# Side-chain chemistry at a nanobody interface with a hemerythrin-like domain

A helical protein surface poses a particular chemical problem. Most of its backbone polar groups are already paired, so a binder must fit against the projecting side chains and look for hydrogen bonds where the helices end. The target here is a hemerythrin-like domain-containing protein from Actinomycetes, and the site combines methionines and other nonpolar residues with a short loop and a few polar side chains. All structures and binding outcomes described here are computational predictions, not measurements.

Target sequence: MTTLAQALQQEHVDIDAGIDGEGTMLDAIAALRRHIYLEEELLFPPLREAGMLGPVMVMLLEHGQMWHLMDELEPILREDPADPRIGSLRRDLVAQIEAHNPKEEMILYPQADTALDEESSSELRDFLEAGSMPDGWVCDRA

Starting nanobody (VHH) sequence: DVQLQESGGGLVQAGGSLRLSCAASGSIDDFFYMGWWRQAPGKEREFVARIVDDDNTQLADSVKGRFTISIDSAENTLALQMNRLKPEDTAVYYCFAMDYDLYWGQGTQVTVSS

In silico complex, binder last:
Amino acid sequence: MTTLAQALQQEHVDIDAGIDGEGTMLDAIAALRRHIYLEEELLFPPLREAGMLGPVMVMLLEHGQMWHLMDELEPILREDPADPRIGSLRRDLVAQIEAHNPKEEMILYPQADTALDEESSSELRDFLEAGSMPDGWVCDRA
Amino acid sequence: DVQLQESGGGLVQAGGSLRLSCAASGSIDDFFYMGWWRQAPGKEREFVARIVDDDNTQLADSVKGRFTISIDSAENTLALQMNRLKPEDTAVYYCFAMDYDLYWGQGTQVTVSS
Repeated sequence: MTTLAQALQQEHVDIDAGIDGEGTMLDAIAALRRHIYLEEELLFPPLREAGMLGPVMVMLLEHGQMWHLMDELEPILREDPADPRIGSLRRDLVAQIEAHNPKEEMILYPQADTALDEESSSELRDFLEAGSMPDGWVCDRA
Repeated sequence: DVQLQESGGGLVQAGGSLRLSCAASGSIDDFFYMGWWRQAPGKEREFVARIVDDDNTQLADSVKGRFTISIDSAENTLALQMNRLKPEDTAVYYCFAMDYDLYWGQGTQVTVSS
């Protein structure tokens, strides 16, 4: 059985691979939006209650920046996957992710297995396995 | 750019004590999250302790009751007091701090002999 920290980090690995892959970027963007949703709605509230106000605030700000890039990338990818604008937008998104993920992996995720009570842990695990982001949801600082 | 430097590691017999210090090049009061991780050979990094202020600390269950984390604002250092050390505490101990960015030290070796 994987810990919450391990499961959350594995989603980062899978998303990053999809961003780098040919023809997989739209699916990876959808996975990244879903990952942001699970963090902001299921993970961050109990972490904030456990005293991680500052780290959570930084993650929320960075999610907004990443959300903006995804909003630019997604329609371009849907219209023309060969559009010359995709390359620079991909690099910008990757740079944002590379600055963002280590903070979550080293600071926030290790606390997930201790800060969440059994009910919250179960909800997060259920979402990791089969949950979907609600239509129309937008991250807090978008 | 902030730099963190650990000190105080070394070799100690089981049951002994060590005090680790982490000096910061910027003001330690500007961080909203600081702490210690450790990594034993062949294992993943393990959370040890974190502090926001003297009244808001957390220790891993494996060290609770034996370790104490504190901030000395006058010396601009973060400290980890380690008592009743066990061989399983043997690891490289890393100081970390976070403001809008994440900072790590280079680590200090702690070796606890039986």

Numbering is sequential along each chain and follows no antibody scheme. Each trial mutates the parent sequence, meaning the best design so far, and is compared with it.

At the outset, the binder's CDR1 residues Phe32 and Tyr33 lie against the target between Met52 and Val58. CDR3 and the framework residues Trp37 and Trp104 cover target Lys103, Met106, Ile107 and Pro110, while CDR2 supplies hydrogen bonds to the backbone of target Ala50 and to Gln111.

## Trial 1

The binder is modified in CDR3 by Met98 to Trp and Tyr100 to Ile, and its predicted affinity falls. Trp98 keeps the methionine's contacts with target Pro55, Val58, Lys103 and Ile107 and also reaches Met59 and Leu108. Ile100 retains a backbone hydrogen bond to target Lys103 but loses the tyrosine's packing on Val58, and binder Leu102 leaves target Met106. The indole's wider reach may not repay these losses.

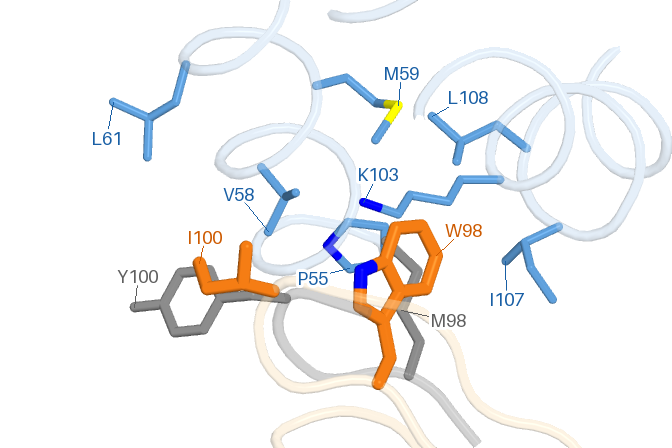
Met98 to Trp and Tyr100 to Ile near target Pro55, Val58, Lys103 and Ile107, with old side chains gray, new ones orange and target residues blue. Each close-up shows one of several predicted models, with close polar atoms joined by dashes; a bond that most other predictions lack is treated as absent in the text.

## Trial 2

Incorporating Phe32 to Leu in CDR1 and Arg50 to Lys in CDR2 is predicted to reduce affinity sharply. Leucine only grazes target Gly54 and Val58, where the phenyl ring rested, and Lys50 bonds to the backbone of target Gly51 instead of Ala50. Glycine leaves a flat patch on a helix that plausibly suits a ring, although either mutation could be responsible.

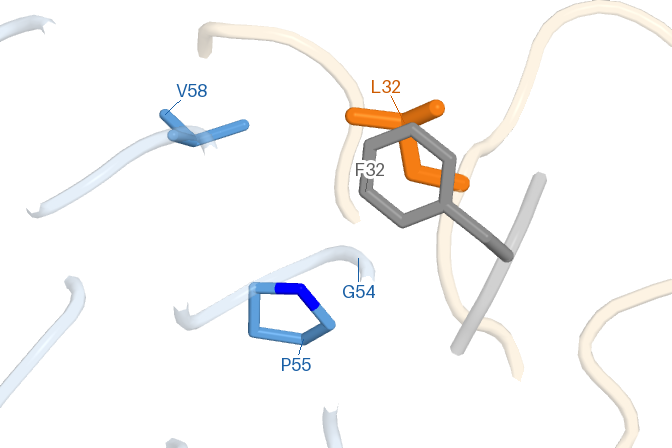
Phe32 to Leu beside target Gly54, Pro55 and Val58.

## Trial 3

Tyr33 to Phe, Arg50 to Tyr and Phe96 to Trp yield a binder expected to grip the target far less firmly than the parent sequence. The original residues touch target Met52, Pro55, Ile107 and the Ala50 backbone, but the variant cannot be placed on the target with confidence. Crowding by larger rings is conceivable, though there are no reliable contacts to support it.

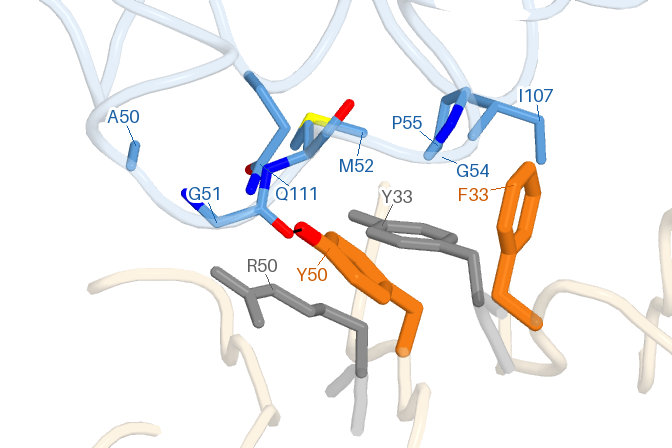
Tyr33 to Phe and Arg50 to Tyr with target Ala50, Met52, Pro55 and Ile107.

## Trial 4

For Asp99 to Phe, Asp101 to Asn and Leu102 to Ile, all in CDR3, the predicted change in binding is a decrease. Binder positions 99 and 101 hardly engage the target before or after. Ile102 keeps target Lys103 and gains Pro102, but gives up Met106 and Ile107. Binder Val52 and Asp53 gain contacts while Tyr33 and Arg50 lose some, so the cause is hard to localize.

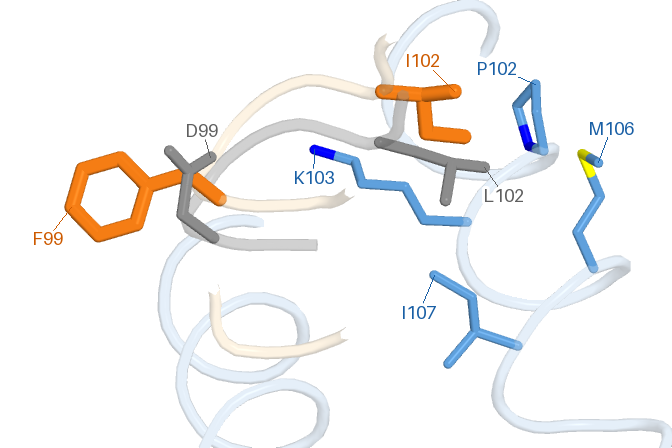
Leu102 to Ile and Asp99 to Phe, shown with target Pro102, Lys103, Met106 and Ile107.

## Trial 5

With Asp54 to Asn in CDR2, predicted affinity rises. Neither side chain holds a steady contact with the target, so the effect appears indirect. Binder Arg50 trades its bond to the target Ala50 backbone for one to Gln111, and binder Val52 settles on target Met52 and Pro55, while binder Tyr33 leaves Pro55 and Leu102 leaves Met106. Removing a charge from an acidic stretch of CDR2 may let the loop sit differently. This variant becomes the parent sequence.

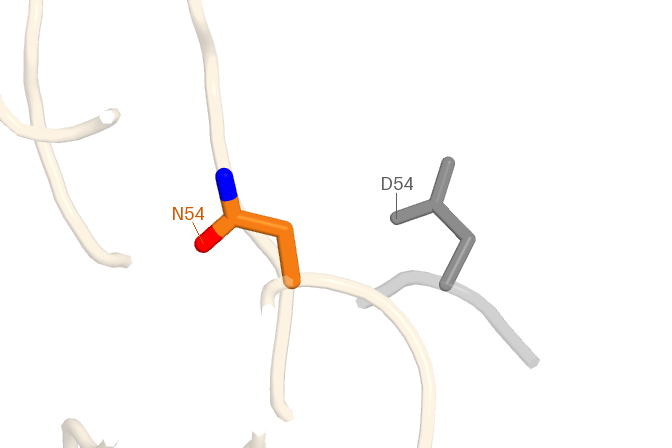
Asp54 to Asn, with the old binder laid onto the new pose and no target residue near enough to draw.

## Trial 6

Introducing Phe32 to Tyr, Asp53 to Ile and Leu102 to Ile is expected to lower affinity. Tyr32 covers the same target residues as phenylalanine, from Gly54 to Val58. Ile53, however, cannot reproduce the aspartate's hydrogen bond to the target Gly54 backbone, and Ile102 loses target Pro102. Binder Val52 also slips from target Met52 and Pro55 to Gly51. These changes seem likelier causes than the added hydroxyl.

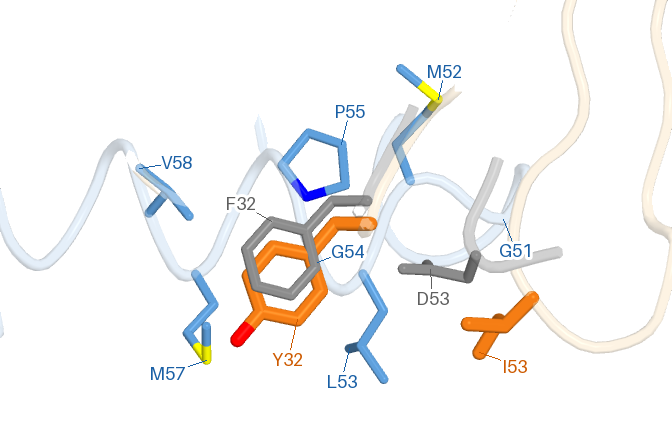
Phe32 to Tyr and Asp53 to Ile along target Leu53, Gly54, Pro55 and Val58.

## Trial 7

Val52 to Asn in CDR2 gives a binder whose modelled grip is much weaker than that of the parent sequence. The amide bonds to the backbone of target Gly51, but the valine's packing on target Met52 and Pro55 disappears, as does the bond from binder Asp53 to target Gly54. New hydrogen bonds from binder Trp37 and Gln58 apparently do not compensate in this setting.

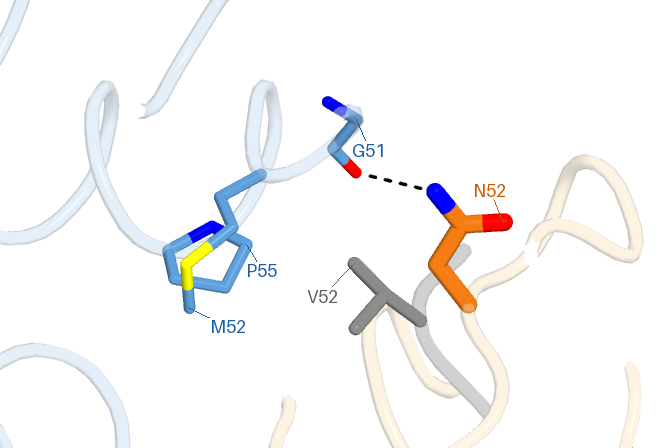
Val52 to Asn beside target Gly51, Met52 and Pro55.

## Trial 8

When Ile28 to Val and Tyr33 to Val in CDR1 accompany Val52 to Asn, the computed change in binding is an increase. Binder position 28 stays off the target. Val33 rests on target Pro55, whereas tyrosine lay on Met52 and Ile107, and Asn52 again bonds to the Gly51 backbone. In the framework, Trp37 engages target Met106 and Pro110, and Arg45 reaches Met106, although binder Asp53, Gln58 and Phe96 lose contacts.

Since Asn52 alone fares badly, its value depends on the accompanying mutations. A smaller residue at binder position 33 may let the surfaces settle together, but a role for Val28 cannot be excluded. All three mutations are carried forward.

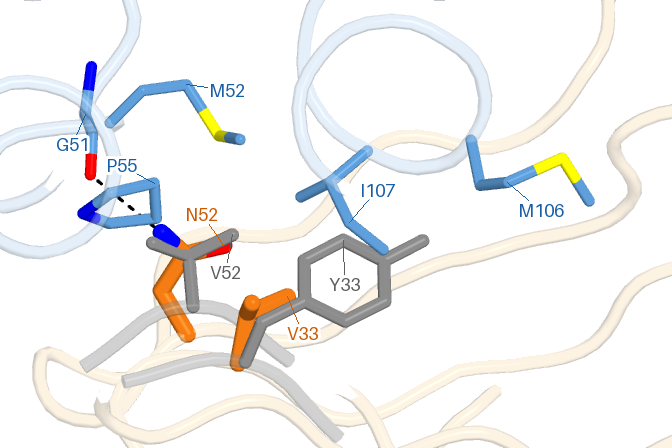
Val52 to Asn and Tyr33 to Val with target Gly51, Met52, Pro55 and Ile107.

## Trial 9

The binder receives Phe32 to Tyr and Asn56 to Ala, and its predicted affinity holds about steady. Tyrosine again preserves the ring's contacts with target Gly54, Pro55, Met57 and Val58, suggesting that either aromatic residue serves. Ala56 only brushes target Gly51, on which the asparagine packed. The parent sequence is retained.

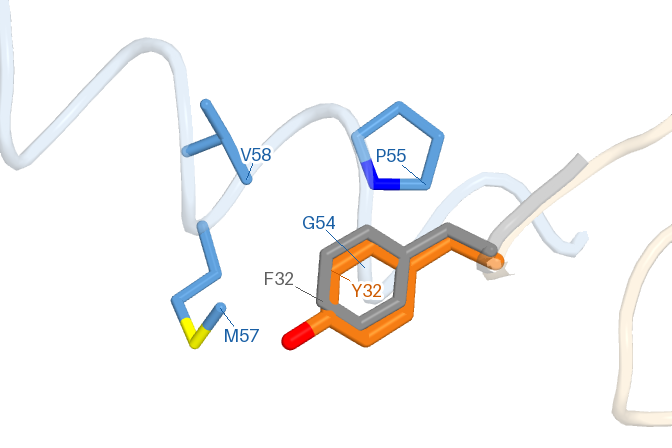
Phe32 to Tyr against target Gly54, Pro55, Met57 and Val58.

## Trial 10

Incorporating Asp55 to Gly in CDR2 is not expected to alter affinity appreciably. Neither residue makes a lasting target contact, and removing an acidic group evidently does not help everywhere in this loop. The mutation is not kept.

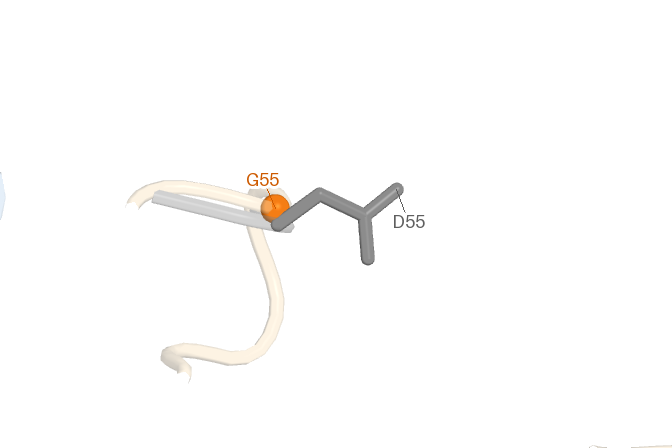
Asp55 to Gly, with no target residue close enough to draw.

## Trial 11

Asn52 to Val and Asn56 to Val produce a binder predicted to hold the target far less firmly. Val52 exchanges the bond to target Gly51 for packing on Pro55, and Val56 scarcely reaches Gly51. Binder Arg50 and Asp53 gain hydrogen bonds to the target backbone, but Trp37 loses target Met106 and Pro110, and Phe47 also leaves Pro110. Changes in CDR2 thus seem able to unseat the framework.

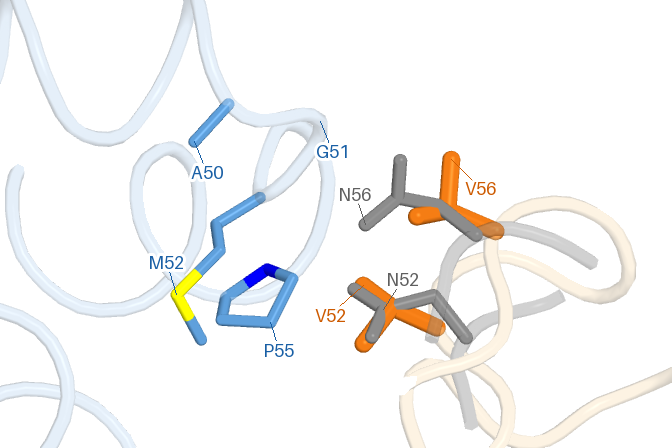
Asn52 to Val and Asn56 to Val near target Ala50, Gly51, Met52 and Pro55.

## Trial 12

For Leu102 to Val in CDR3, the predicted effect on binding is a large decrease. Valine still touches target Lys103, Met106 and Ile107 but no longer reaches Pro102, and binder Gln58 leaves target Gln111. These modest losses explain the size of the drop only partly. Both Ile102 variants also fare worse, so branching close to the backbone may fit this position poorly.

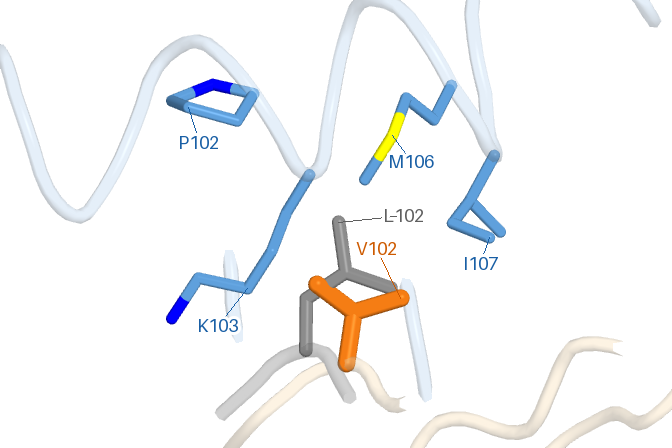
Leu102 to Val against target Pro102, Lys103, Met106 and Ile107.

## Trial 13

Through Asn52 to Asp, Asn54 to Gly and Asp101 to Thr, the binder's modelled affinity declines. Asp52 loses the bond to the target Gly51 backbone, plausibly because a carboxylate cannot donate a hydrogen to a carbonyl as an amide can. Binder Asn56 also leaves Gly51. The other two mutations remove only glancing contacts, although their share is not isolated.

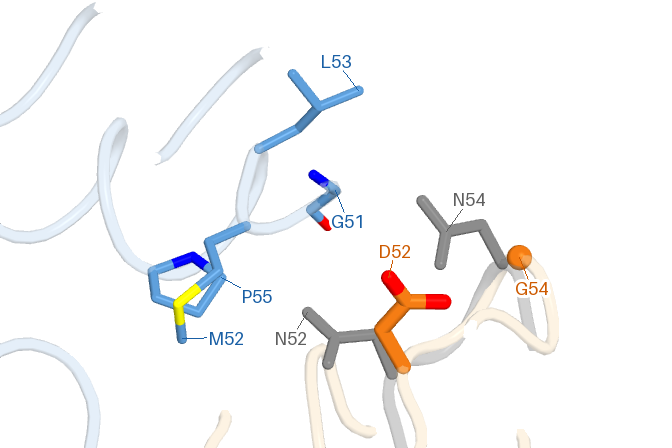
Asn52 to Asp and Asn54 to Gly near target Gly51, Met52 and Leu53.

## Trial 14

Introducing Gln58 to Glu in CDR2 is expected to leave affinity about the same. The side chain moves from target Gln111 to Thr114, suggesting that this edge of the site tolerates a negative charge. The parent sequence keeps glutamine.

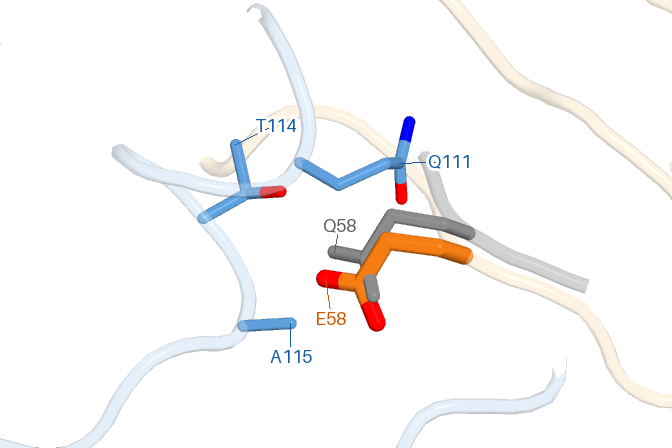
Gln58 to Glu beside target Gln111, Thr114 and Ala115.

## Trial 15

Arg50 to Glu and Asp101 to Glu yield a binder with a far weaker predicted grip. Glu50 still bonds to target Gln111, but loses the arginine's packing on Met52 and its bond to the Ala50 backbone, which it makes in this parent sequence. Binder Asn56 leaves target Gly51, and Glu101 has no steady contact. A shorter, acidic side chain probably makes a poor cover for the target's methionine.

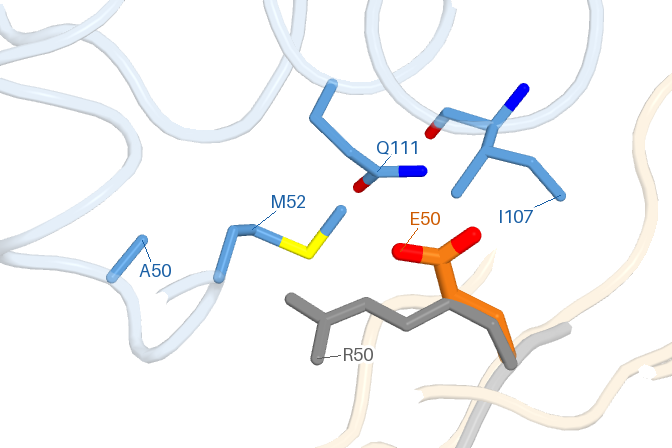
Arg50 to Glu among target Ala50, Met52, Ile107 and Gln111.

## Trial 16

For Arg50 to Met and Asn56 to Ser, both in CDR2, the computed change in binding is an increase. Met50 gives up the arginine's hydrogen bonds but packs on target Met52, Ile107 and Gln111. Ser56 bonds to the target Gly51 backbone, releasing binder Asn52, which now lies on target Met52. Binder Val33 gains target Ile107 and Phe47 gains Gln111, while Phe32 loses Pro55 and Leu102 loses Ile107.

A flexible, uncharged chain plausibly suits this largely nonpolar patch, with serine satisfying the nearby backbone. Neither mutation is tested alone, and both enter the parent sequence.

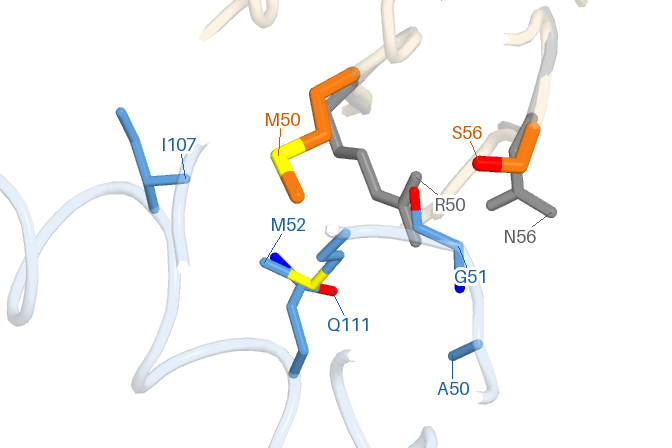
Arg50 to Met and Asn56 to Ser with target Gly51, Met52, Ile107 and Gln111.

## Trial 17

The binder is modified by Asn52 to Val, and its predicted affinity falls. Valine adds packing on target Pro55, but binder Asn54 and Ser56 both lose their hydrogen bonds to the Gly51 backbone, and binder Gln58 leaves target Met52. Replacement bonds to target Ala50 and Gly54 apparently do not suffice. Here the asparagine may serve to position its neighbours.

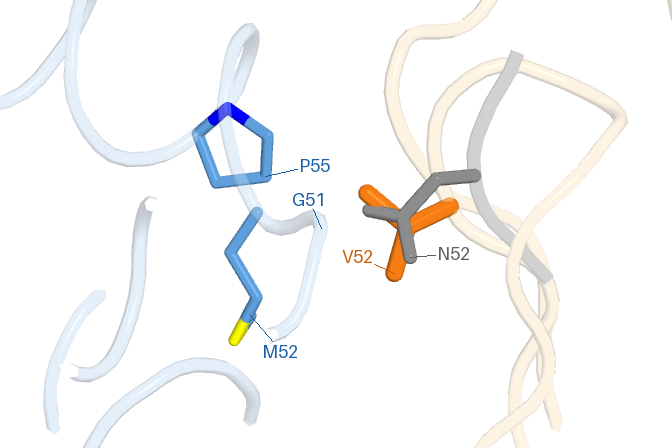
Asn52 to Val beside target Gly51, Met52 and Pro55.

## Trial 18

Incorporating Asn52 to Ser and Tyr100 to Leu is predicted to reduce affinity. Ser52 makes only marginal contact with the target loop, and binder Ser56 loses its bond to Gly51. Leu100 keeps the backbone bond to target Lys103 but leaves Met57 and Val58 uncovered, recalling the loss of packing with isoleucine. The two effects cannot be separated.

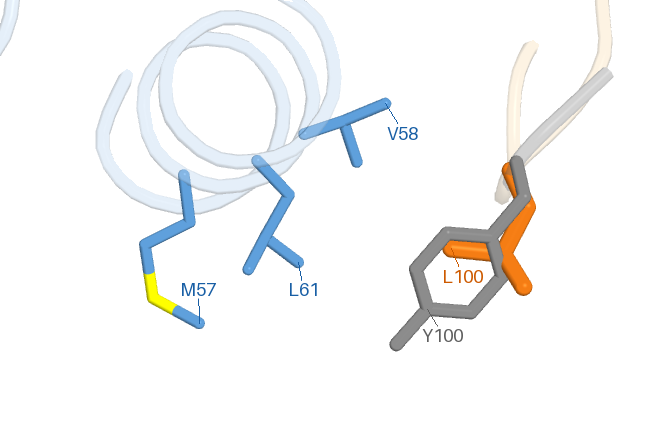
Tyr100 to Leu beside target Met57, Val58 and Leu61.

## What the target asks of a binder

The best design is that of trial 16. It carries Ile28 to Val, Tyr33 to Val, Arg50 to Met, Val52 to Asn, Asp54 to Asn and Asn56 to Ser, and is predicted, with a confidently modelled interface, to bind far better than the starting nanobody.

Final sequence: DVQLQESGGGLVQAGGSLRLSCAASGSVDDFFVMGWWRQAPGKEREFVAMINDNDSTQLADSVKGRFTISIDSAENTLALQMNRLKPEDTAVYYCFAMDYDLYWGQGTQVTVSS

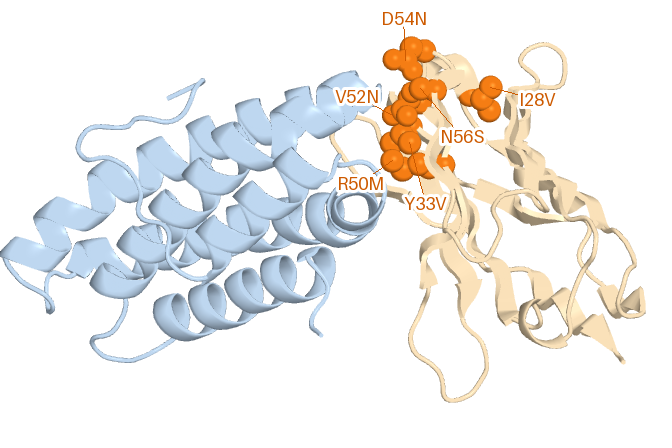
The whole final complex, with the target pale blue, the binder pale orange and side chains that differ from the start as orange spheres.

The predictions favor broad nonpolar coverage of both helices. Around target Gly54, Met57 and Val58, they favor rings, with Phe or Tyr at binder position 32 and Tyr at 100. Binder Val33, Met50, Phe96 and Met98 gather around target Ile107, with Val33 and Met98 also covering Pro55. Binder Leu102 spans target Pro102, Lys103 and Met106, while framework Trp37, Arg45, Phe47 and Trp104 cover the stretch from Met106 to Gln111.

At the target's Gly51 and Met52 loop, the predictions favor small, neutral polar side chains. Binder Asn54 and Ser56 bond to its backbone, and Asn52 is preferred once Val28 and Val33 are present. Binder positions 55 and 58 appear more permissive.

The predictions most directly disfavor shortening Leu102 to valine, or choosing residue 52 without regard to its neighbours. On the weaker evidence of combined mutations, they also disfavor aliphatic replacements for the rings at 32 and 100, acidic residues at 50 and 52, and lysine or tyrosine at 50.